# Mutating a minibinder against a nuclear transport factor 2 family protein

How does a small helical protein grip a surface that is part helix and part proline-rich loop, with greasy and charged side chains close together? It has to cover nonpolar groups without stranding polar ones away from water. That is the problem set by this site on a nuclear transport factor 2 family protein from Micrococcales. Every complex here is a computed model, and every binding outcome is a prediction rather than a measurement.

Target sequence: MDYEGAKQNFIWNLSRPEPEASEVYTDDAVVEFPQSGERFVGKENFIPWRSAYPLETYFELLSVRGEGDTWIIEGRAGYEGTESMPFVDIHHYRGDKIDRESIYMGGAFPPADDRVPYADRSPAEPTPGLPFKIRGGG

Starting binder, 77 residues: SILSARLRRRFFSIFNKIEAFYLKVASSNDLSEGDPKIIARLKKLLSKLQKDPSDENFDKVEKELEALEREFRKANS

Structure prediction before any mutation:
């Protein structure tokens, strides 16, 4: 898998309705959320809840990094009018399809009082070419 | 595959044009985040691109993008 293919698969996965979105997966793919301990083994176990997702979610792609069969996507996700949360999405490939995905979601939390004097809290400048919000279909 | 490879390629061809135009707008000296009006229209256009992966919709999206690009060039010439 290369950078352009991994980027396109991520965008496709987040921007298309099911079952089109899940064309990027192998049929036996495992989708997991390590924070909750959930594992969904095979498309039949994750397409239904991805299809039923009731809210438009906006995605902002911040980076795509990787080599070989492991690709890591950093982004932000949120609903219109709410503060977005960071996520890390780890894809493992078997050929040109994803056979395993691990998703980490962050919630917003305030700066620690004892760290405020040391932090640069100015907004990071976005990396040119990546900051489009991609409306989620799930 | 439910969606043809051709329609997938066309989707990304248009997506890349939208991204390239965003970069041009974002690199303008006049605003740190680019022109907010143009950025708002690009977000709506990206939403339109995503809703319907058909040649008819893709034609409309490309036409709207071209019109937006012309407006930007005029405002900055």

All mutations are in the binder, and each mutant is built on and compared with the best design so far.

## R8K + K51D

In the binder's first helix, R8 hydrogen-bonds to target N9 and rests on W12, while K51 in the second has no steady partner. What does R8K + K51D do?

The mutant is predicted to bind better, and both mutations are kept. K8 gives up the hydrogen bond but stays on target W12, and D51 forms a salt bridge with target R135. The charge reversal may help, though the two mutations cannot be separated.

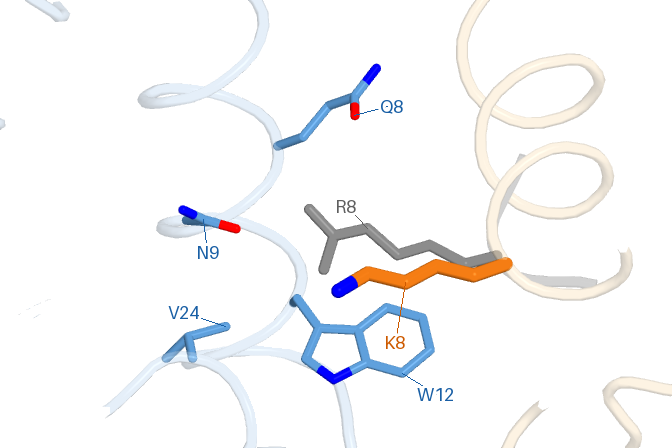
R8K near target Q8, N9, W12 and V24, with the old side chain gray, the new one orange and target residues blue. Dashes in these pictures mark polar contacts in a single prediction; the description keeps to bonds found in a majority of the models.

## F12Y + L31F

F12, in the first helix, lies against target Q8, I11 and W12, and loop residue L31 has no lasting contact. How does F12Y + L31F fare?

Predicted affinity is far lower. Y12 hydrogen-bonds to the backbone of target Q8 but leaves I11, and F31 finds no partner. The hydroxyl may pull the ring off a good nonpolar seat.

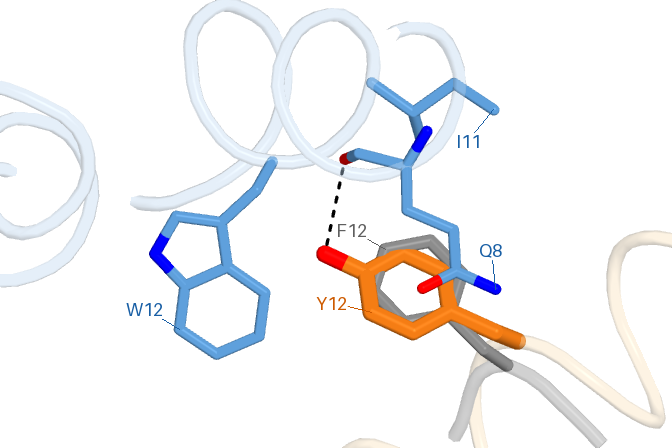
F12Y with target Q8, I11 and W12.

## F12I + Y22F

What about F12I + Y22F, which replaces the ring on target Q8, I11 and W12 and removes the hydroxyl from Y22, a first-helix residue touching target P131 and F132?

This mutant comes out far behind in the prediction. It has no reliably modelled position on the target, so contacts cannot explain the loss. Branched isoleucine may be a poor substitute for a flat ring.

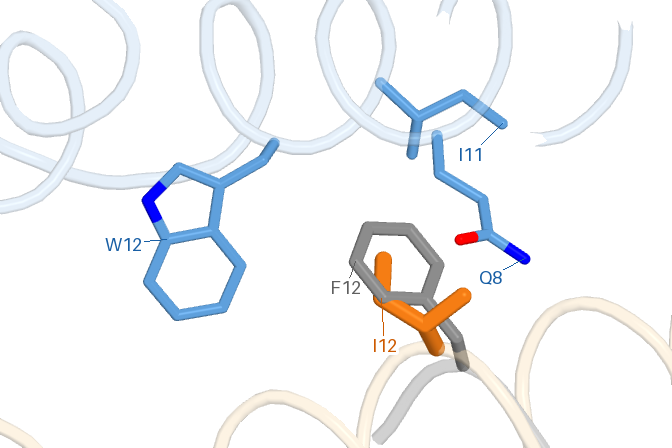
F12I with target Q8, I11 and W12.

## F12H + P53D

With F12 on target Q8, I11 and W12, and loop residue P53 against target R16, what comes of F12H + P53D?

It is predicted to bind much worse, and how it would dock is uncertain. Histidine is smaller and more polar than phenylalanine, and aspartate lacks proline's rigidity, so either could contribute.

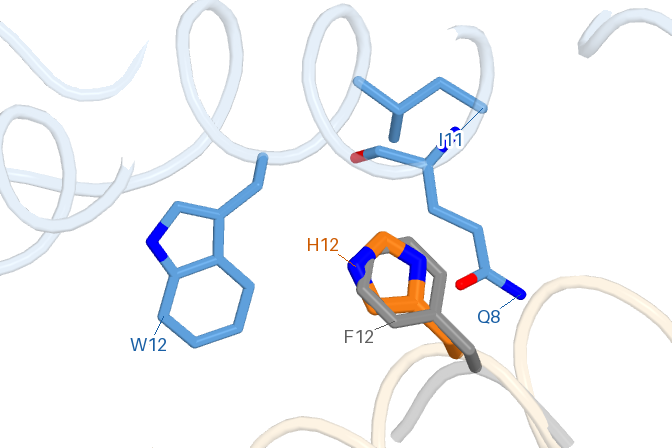
F12H beside target Q8, I11 and W12.

## L3G + Q50N

L3, in the opening loop, covers target W12. Q50, in the second helix, hydrogen-bonds to the backbone of target R135 and, through its own backbone, to R16. What follows from L3G + Q50N?

Predicted affinity is lower. N50 bonds to target S15 and R16 but no longer to R135, while G3 only grazes target E20. The new hydrogen bonds may not repay the lost cover on the tryptophan.

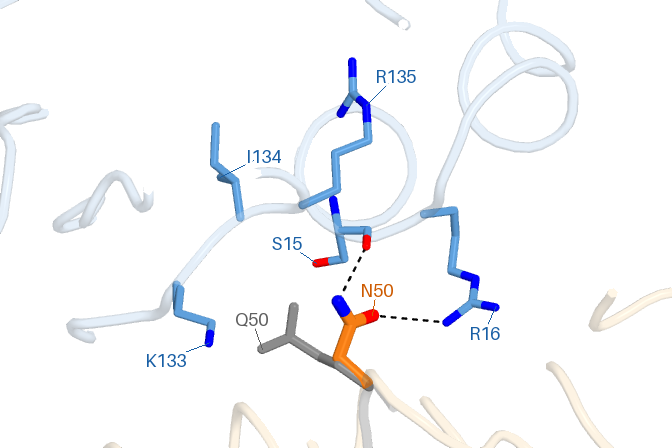
Q50N among target S15, R16, K133, I134 and R135.

## A26M + K43V

A26, in the first helix, touches target P128, and K43, in the second, holds no steady contact. Where does A26M + K43V land?

It comes out ahead in the prediction and becomes the best design so far. M26 reaches target T127 as well as P128, and V43 settles against P131. Both plausibly help by burying more of the proline-rich loop.

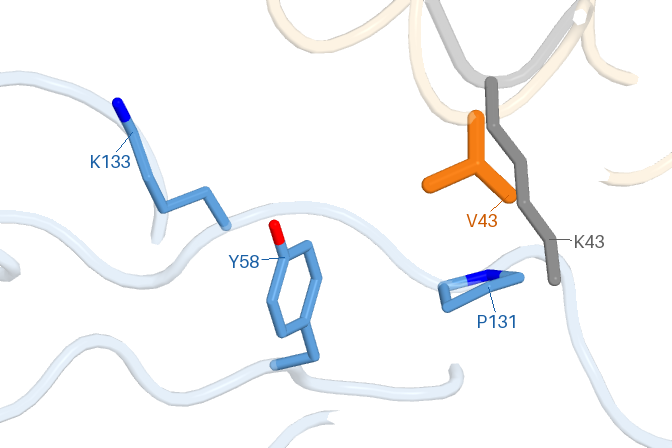
K43V near target Y58, P131 and K133.

## F15W + D52S

F15, in the first helix, spans target I11 and F132, while loop residue D52 has no regular partner. What is the effect of F15W + D52S?

The mutant is predicted to bind better, and both mutations carry forward. W15 keeps the old contacts and adds target S15, while S52 stays free. The larger ring may better fill the space between the target's helix and loop, although D52S could contribute.

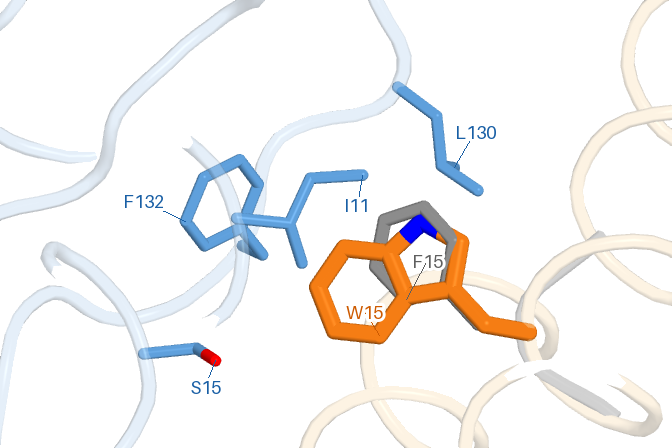
F15W with target I11, S15, L130 and F132.

## I2E + N16S

I2, in the opening loop, packs against target P19 and E20, and its backbone bonds to E23. N16, in the first helix, just brushes target E4. What happens with I2E + N16S?

Predicted affinity is much lower. Neither new residue holds a contact, and the binder shifts, taking W15 off target S15 and F132. A glutamate is probably unwelcome beside the target's acidic E20 and E23.

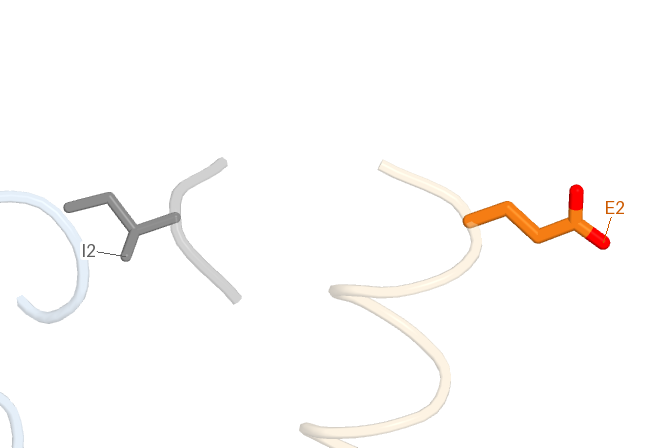
I2E, with the old binder laid onto the new pose and no target residue near enough to draw.

## N16R + S32G

N16 scarcely meets target E4, and loop residue S32 has no steady contact. Does N16R + S32G matter?

The mutant falls far behind in the prediction. R16 of the binder merely skims target Q8, and G32 has no partner. The binder moves, and Y22 loses its hold on target P128, G129 and L130. The mutated residues' own contacts do not explain why.

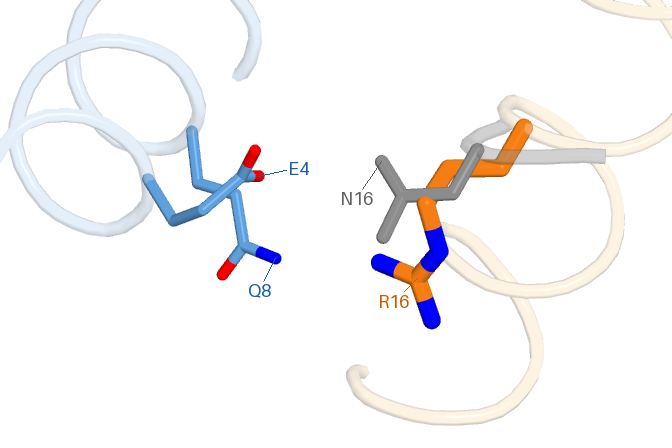
N16R near target E4 and Q8.

## K8L + I18M

In the first helix, K8 rests on target W12 and I18 lightly touches target L130. How does K8L + I18M compare?

It is predicted to bind far worse. L8 and M18 keep much the same contacts, so the cause is unclear. Elsewhere, W15 leaves target S15, V43 leaves target P131, and Y22 loses its hydrogen bond to the backbone of target P128.

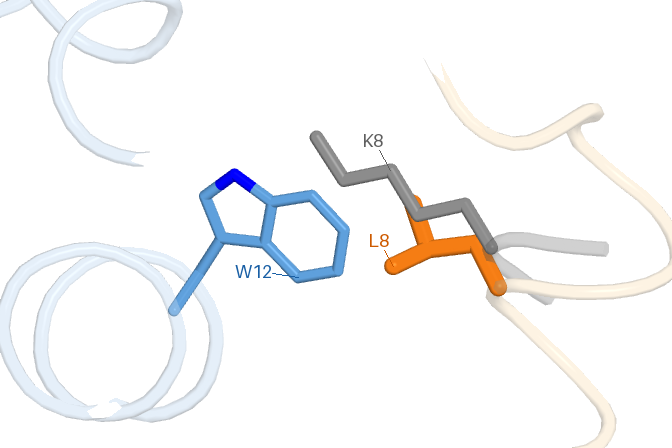
K8L beside target W12.

## F12K + L46V

F12 covers target Q8, I11 and W12, and L46, in the second helix, meets target L130 and F132. What does F12K + L46V bring?

Predicted affinity is far lower. V46 keeps both partners, but K12 retains only target W12. A charged, flexible chain probably cannot cover this patch as a phenyl ring does.

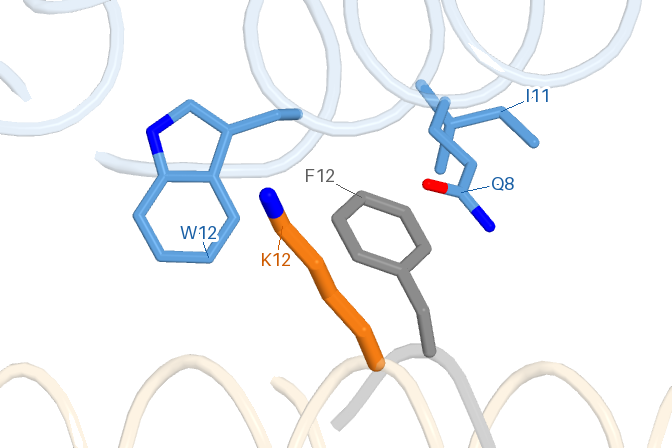
F12K with target Q8, I11 and W12.

## W15T + Y22S

W15 touches target I11, S15 and F132. Y22 lies along target P128, G129 and L130 and bonds to the P128 backbone. What results from W15T + Y22S?

The mutant is predicted to bind much worse. T15 hardly reaches target I11, S22 only grazes target P131 and F132, and the binder shifts. These small polar side chains likely leave gaps where the rings were.

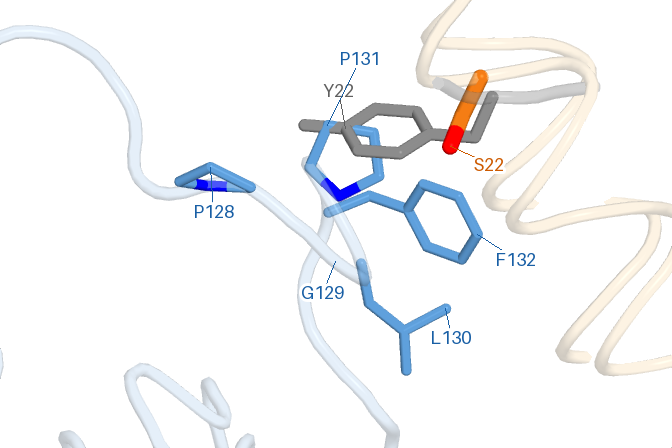
Y22S beside target P128, G129, L130, P131 and F132.

## F12M + P53Q

And F12M + P53Q, which changes the ring on target Q8, I11 and W12 and the proline on target R16?

It comes out far behind in the prediction. Q53 still touches target R16, while M12 keeps Q8 and I11 but loses W12. Every substitute for F12 has lost part of this patch or lacked a reliable pose, which suggests that shape matters as well as greasiness, though each came with another mutation.

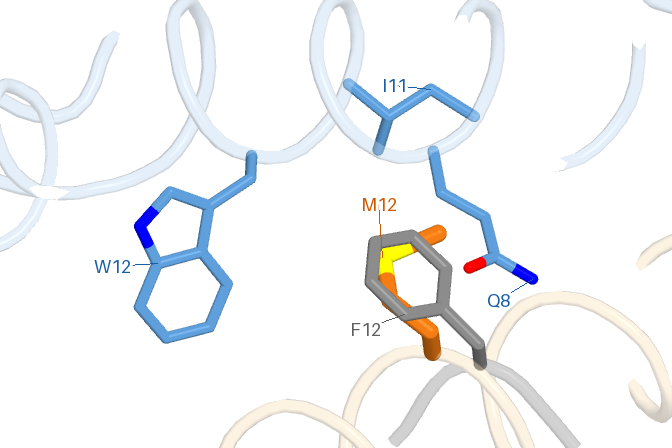
F12M with target Q8, I11 and W12.

## L42V + L46K

In the second helix, L42 brushes target L130, and L46 sits on L130 and F132. What does L42V + L46K change?

Predicted affinity is much lower. V42 loses touch, and K46 trades nonpolar packing for hydrogen bonds to the backbone of target F132 and K133. The binder shifts, breaking the salt bridge from its E19 to target K7. A charge seems ill suited to this greasy spot.

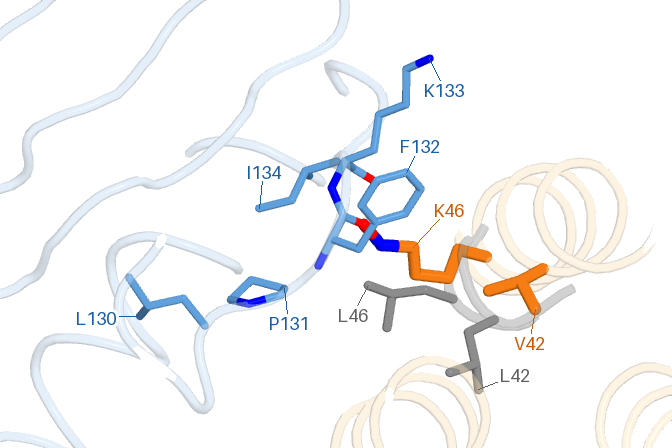
L46K and L42V near target L130, P131, F132, K133 and I134.

## I2P + L31W

I2 lies on target P19 and E20 with a backbone bond to E23, while L31 has no steady partner. How does I2P + L31W do?

It is predicted to bind worse. P2 only skims target E20 and E23, and W31 gains no contact. Proline has no backbone NH to donate, which may explain the missing hydrogen bond.

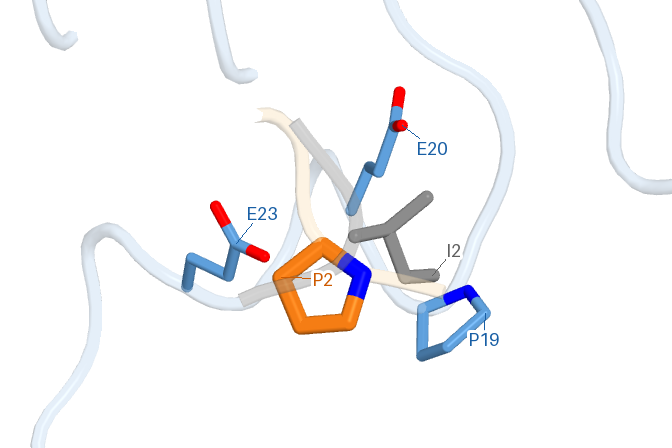
I2P with target P19, E20 and E23.

## W15Y + Q50E

W15 touches target I11, S15 and F132, and Q50 now bonds to the backbones of target S15 and K133, as well as to R16. What about W15Y + Q50E?

The mutant lands far behind in the prediction. Y15 keeps only target I11, so it no longer bridges helix and loop. E50 stays by target S15 and R16 but loses both bonds to the target's backbone, probably because glutamate lacks glutamine's amide donor.

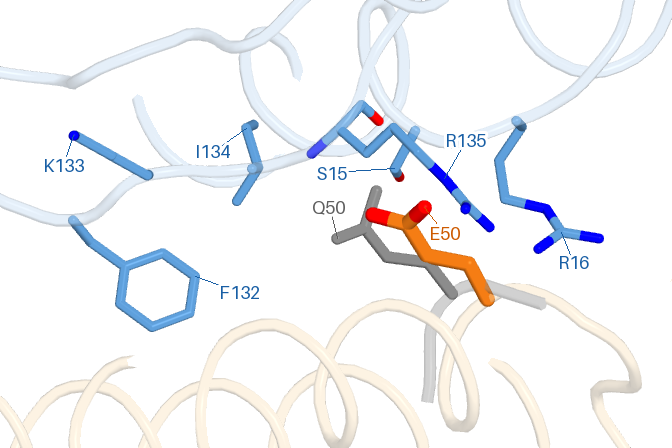
Q50E among target S15, R16, F132, K133, I134 and R135.

## I2E + L31K

What happens when I2, on target P19, E20 and E23, and the unengaged L31 are changed by I2E + L31K?

Predicted affinity is far lower. Neither new side chain finds a steady partner. I2E has now lost its contacts alongside different companions, which strengthens the case for charge repulsion and lost packing.

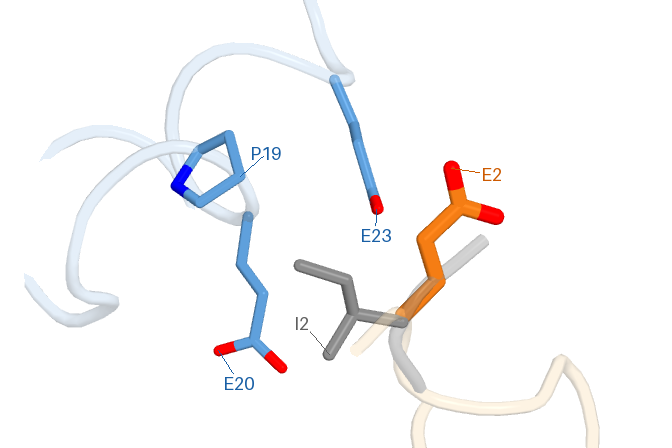
I2E near target P19, E20 and E23.

## L46Y + Q50R

L46 rests on target L130 and F132, and Q50 contacts target S15, R16 and K133. What is the result of L46Y + Q50R?

It is predicted to bind much worse. Y46 adds target P131, but R50 loses the bonds to the backbones of target S15 and K133. The bulkier pair may crowd the interface, and arginine brings a positive charge close to target R16 and K133.

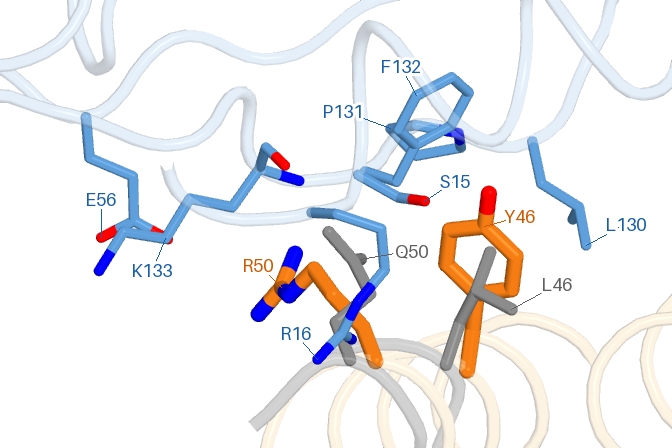
Q50R and L46Y near target S15, R16, E56, L130, P131, F132 and K133.

## The best design overall

The best design carries R8K + K51D + A26M + K43V + F15W + D52S. It is predicted to bind far better than the start, with a confidently modelled interface, although the D51 salt bridge is no longer among its steady contacts.

Final sequence: SILSARLKRRFFSIWNKIEAFYLKVMSSNDLSEGDPKIIARLVKLLSKLQDSPSDENFDKVEKELEALEREFRKANS

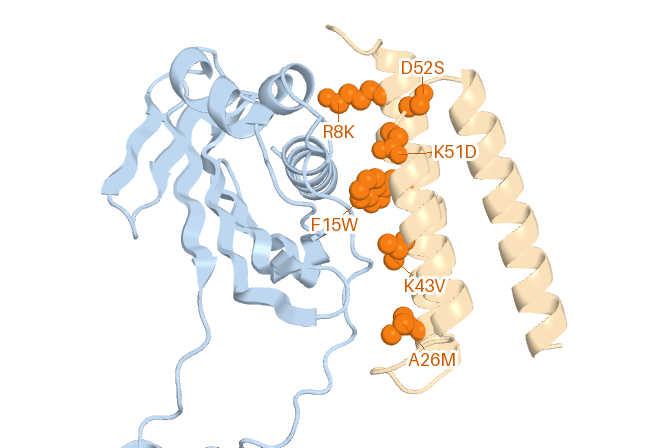
The whole final complex, with the target pale blue, the binder pale orange and side chains that differ from the start as orange spheres.

## What does this target want from a binder?

The predictions favor aromatic rings along the binder's first helix: F12 on target Q8, I11 and W12, W15 between target I11 and F132, and Y22 along the loop from target P128 to L130. They also favor nonpolar cover of that loop by binder M26, V43 and L46, and of target W12 by binder L3, K8 and F11.

At the edges, the favored design has a nonpolar I2 whose backbone can bond to target E23, an acidic E19 facing target K7, a neutral amide at Q50 for the target's backbone, and P53 against target R16.

Because mutations came in pairs, single-position advice is inference. The predictions argue against replacing F12, shrinking W15 or Y22, putting glutamate or proline at binder position 2, placing a charge at 46 or 50, and trading nonpolar packing for new hydrogen bonds.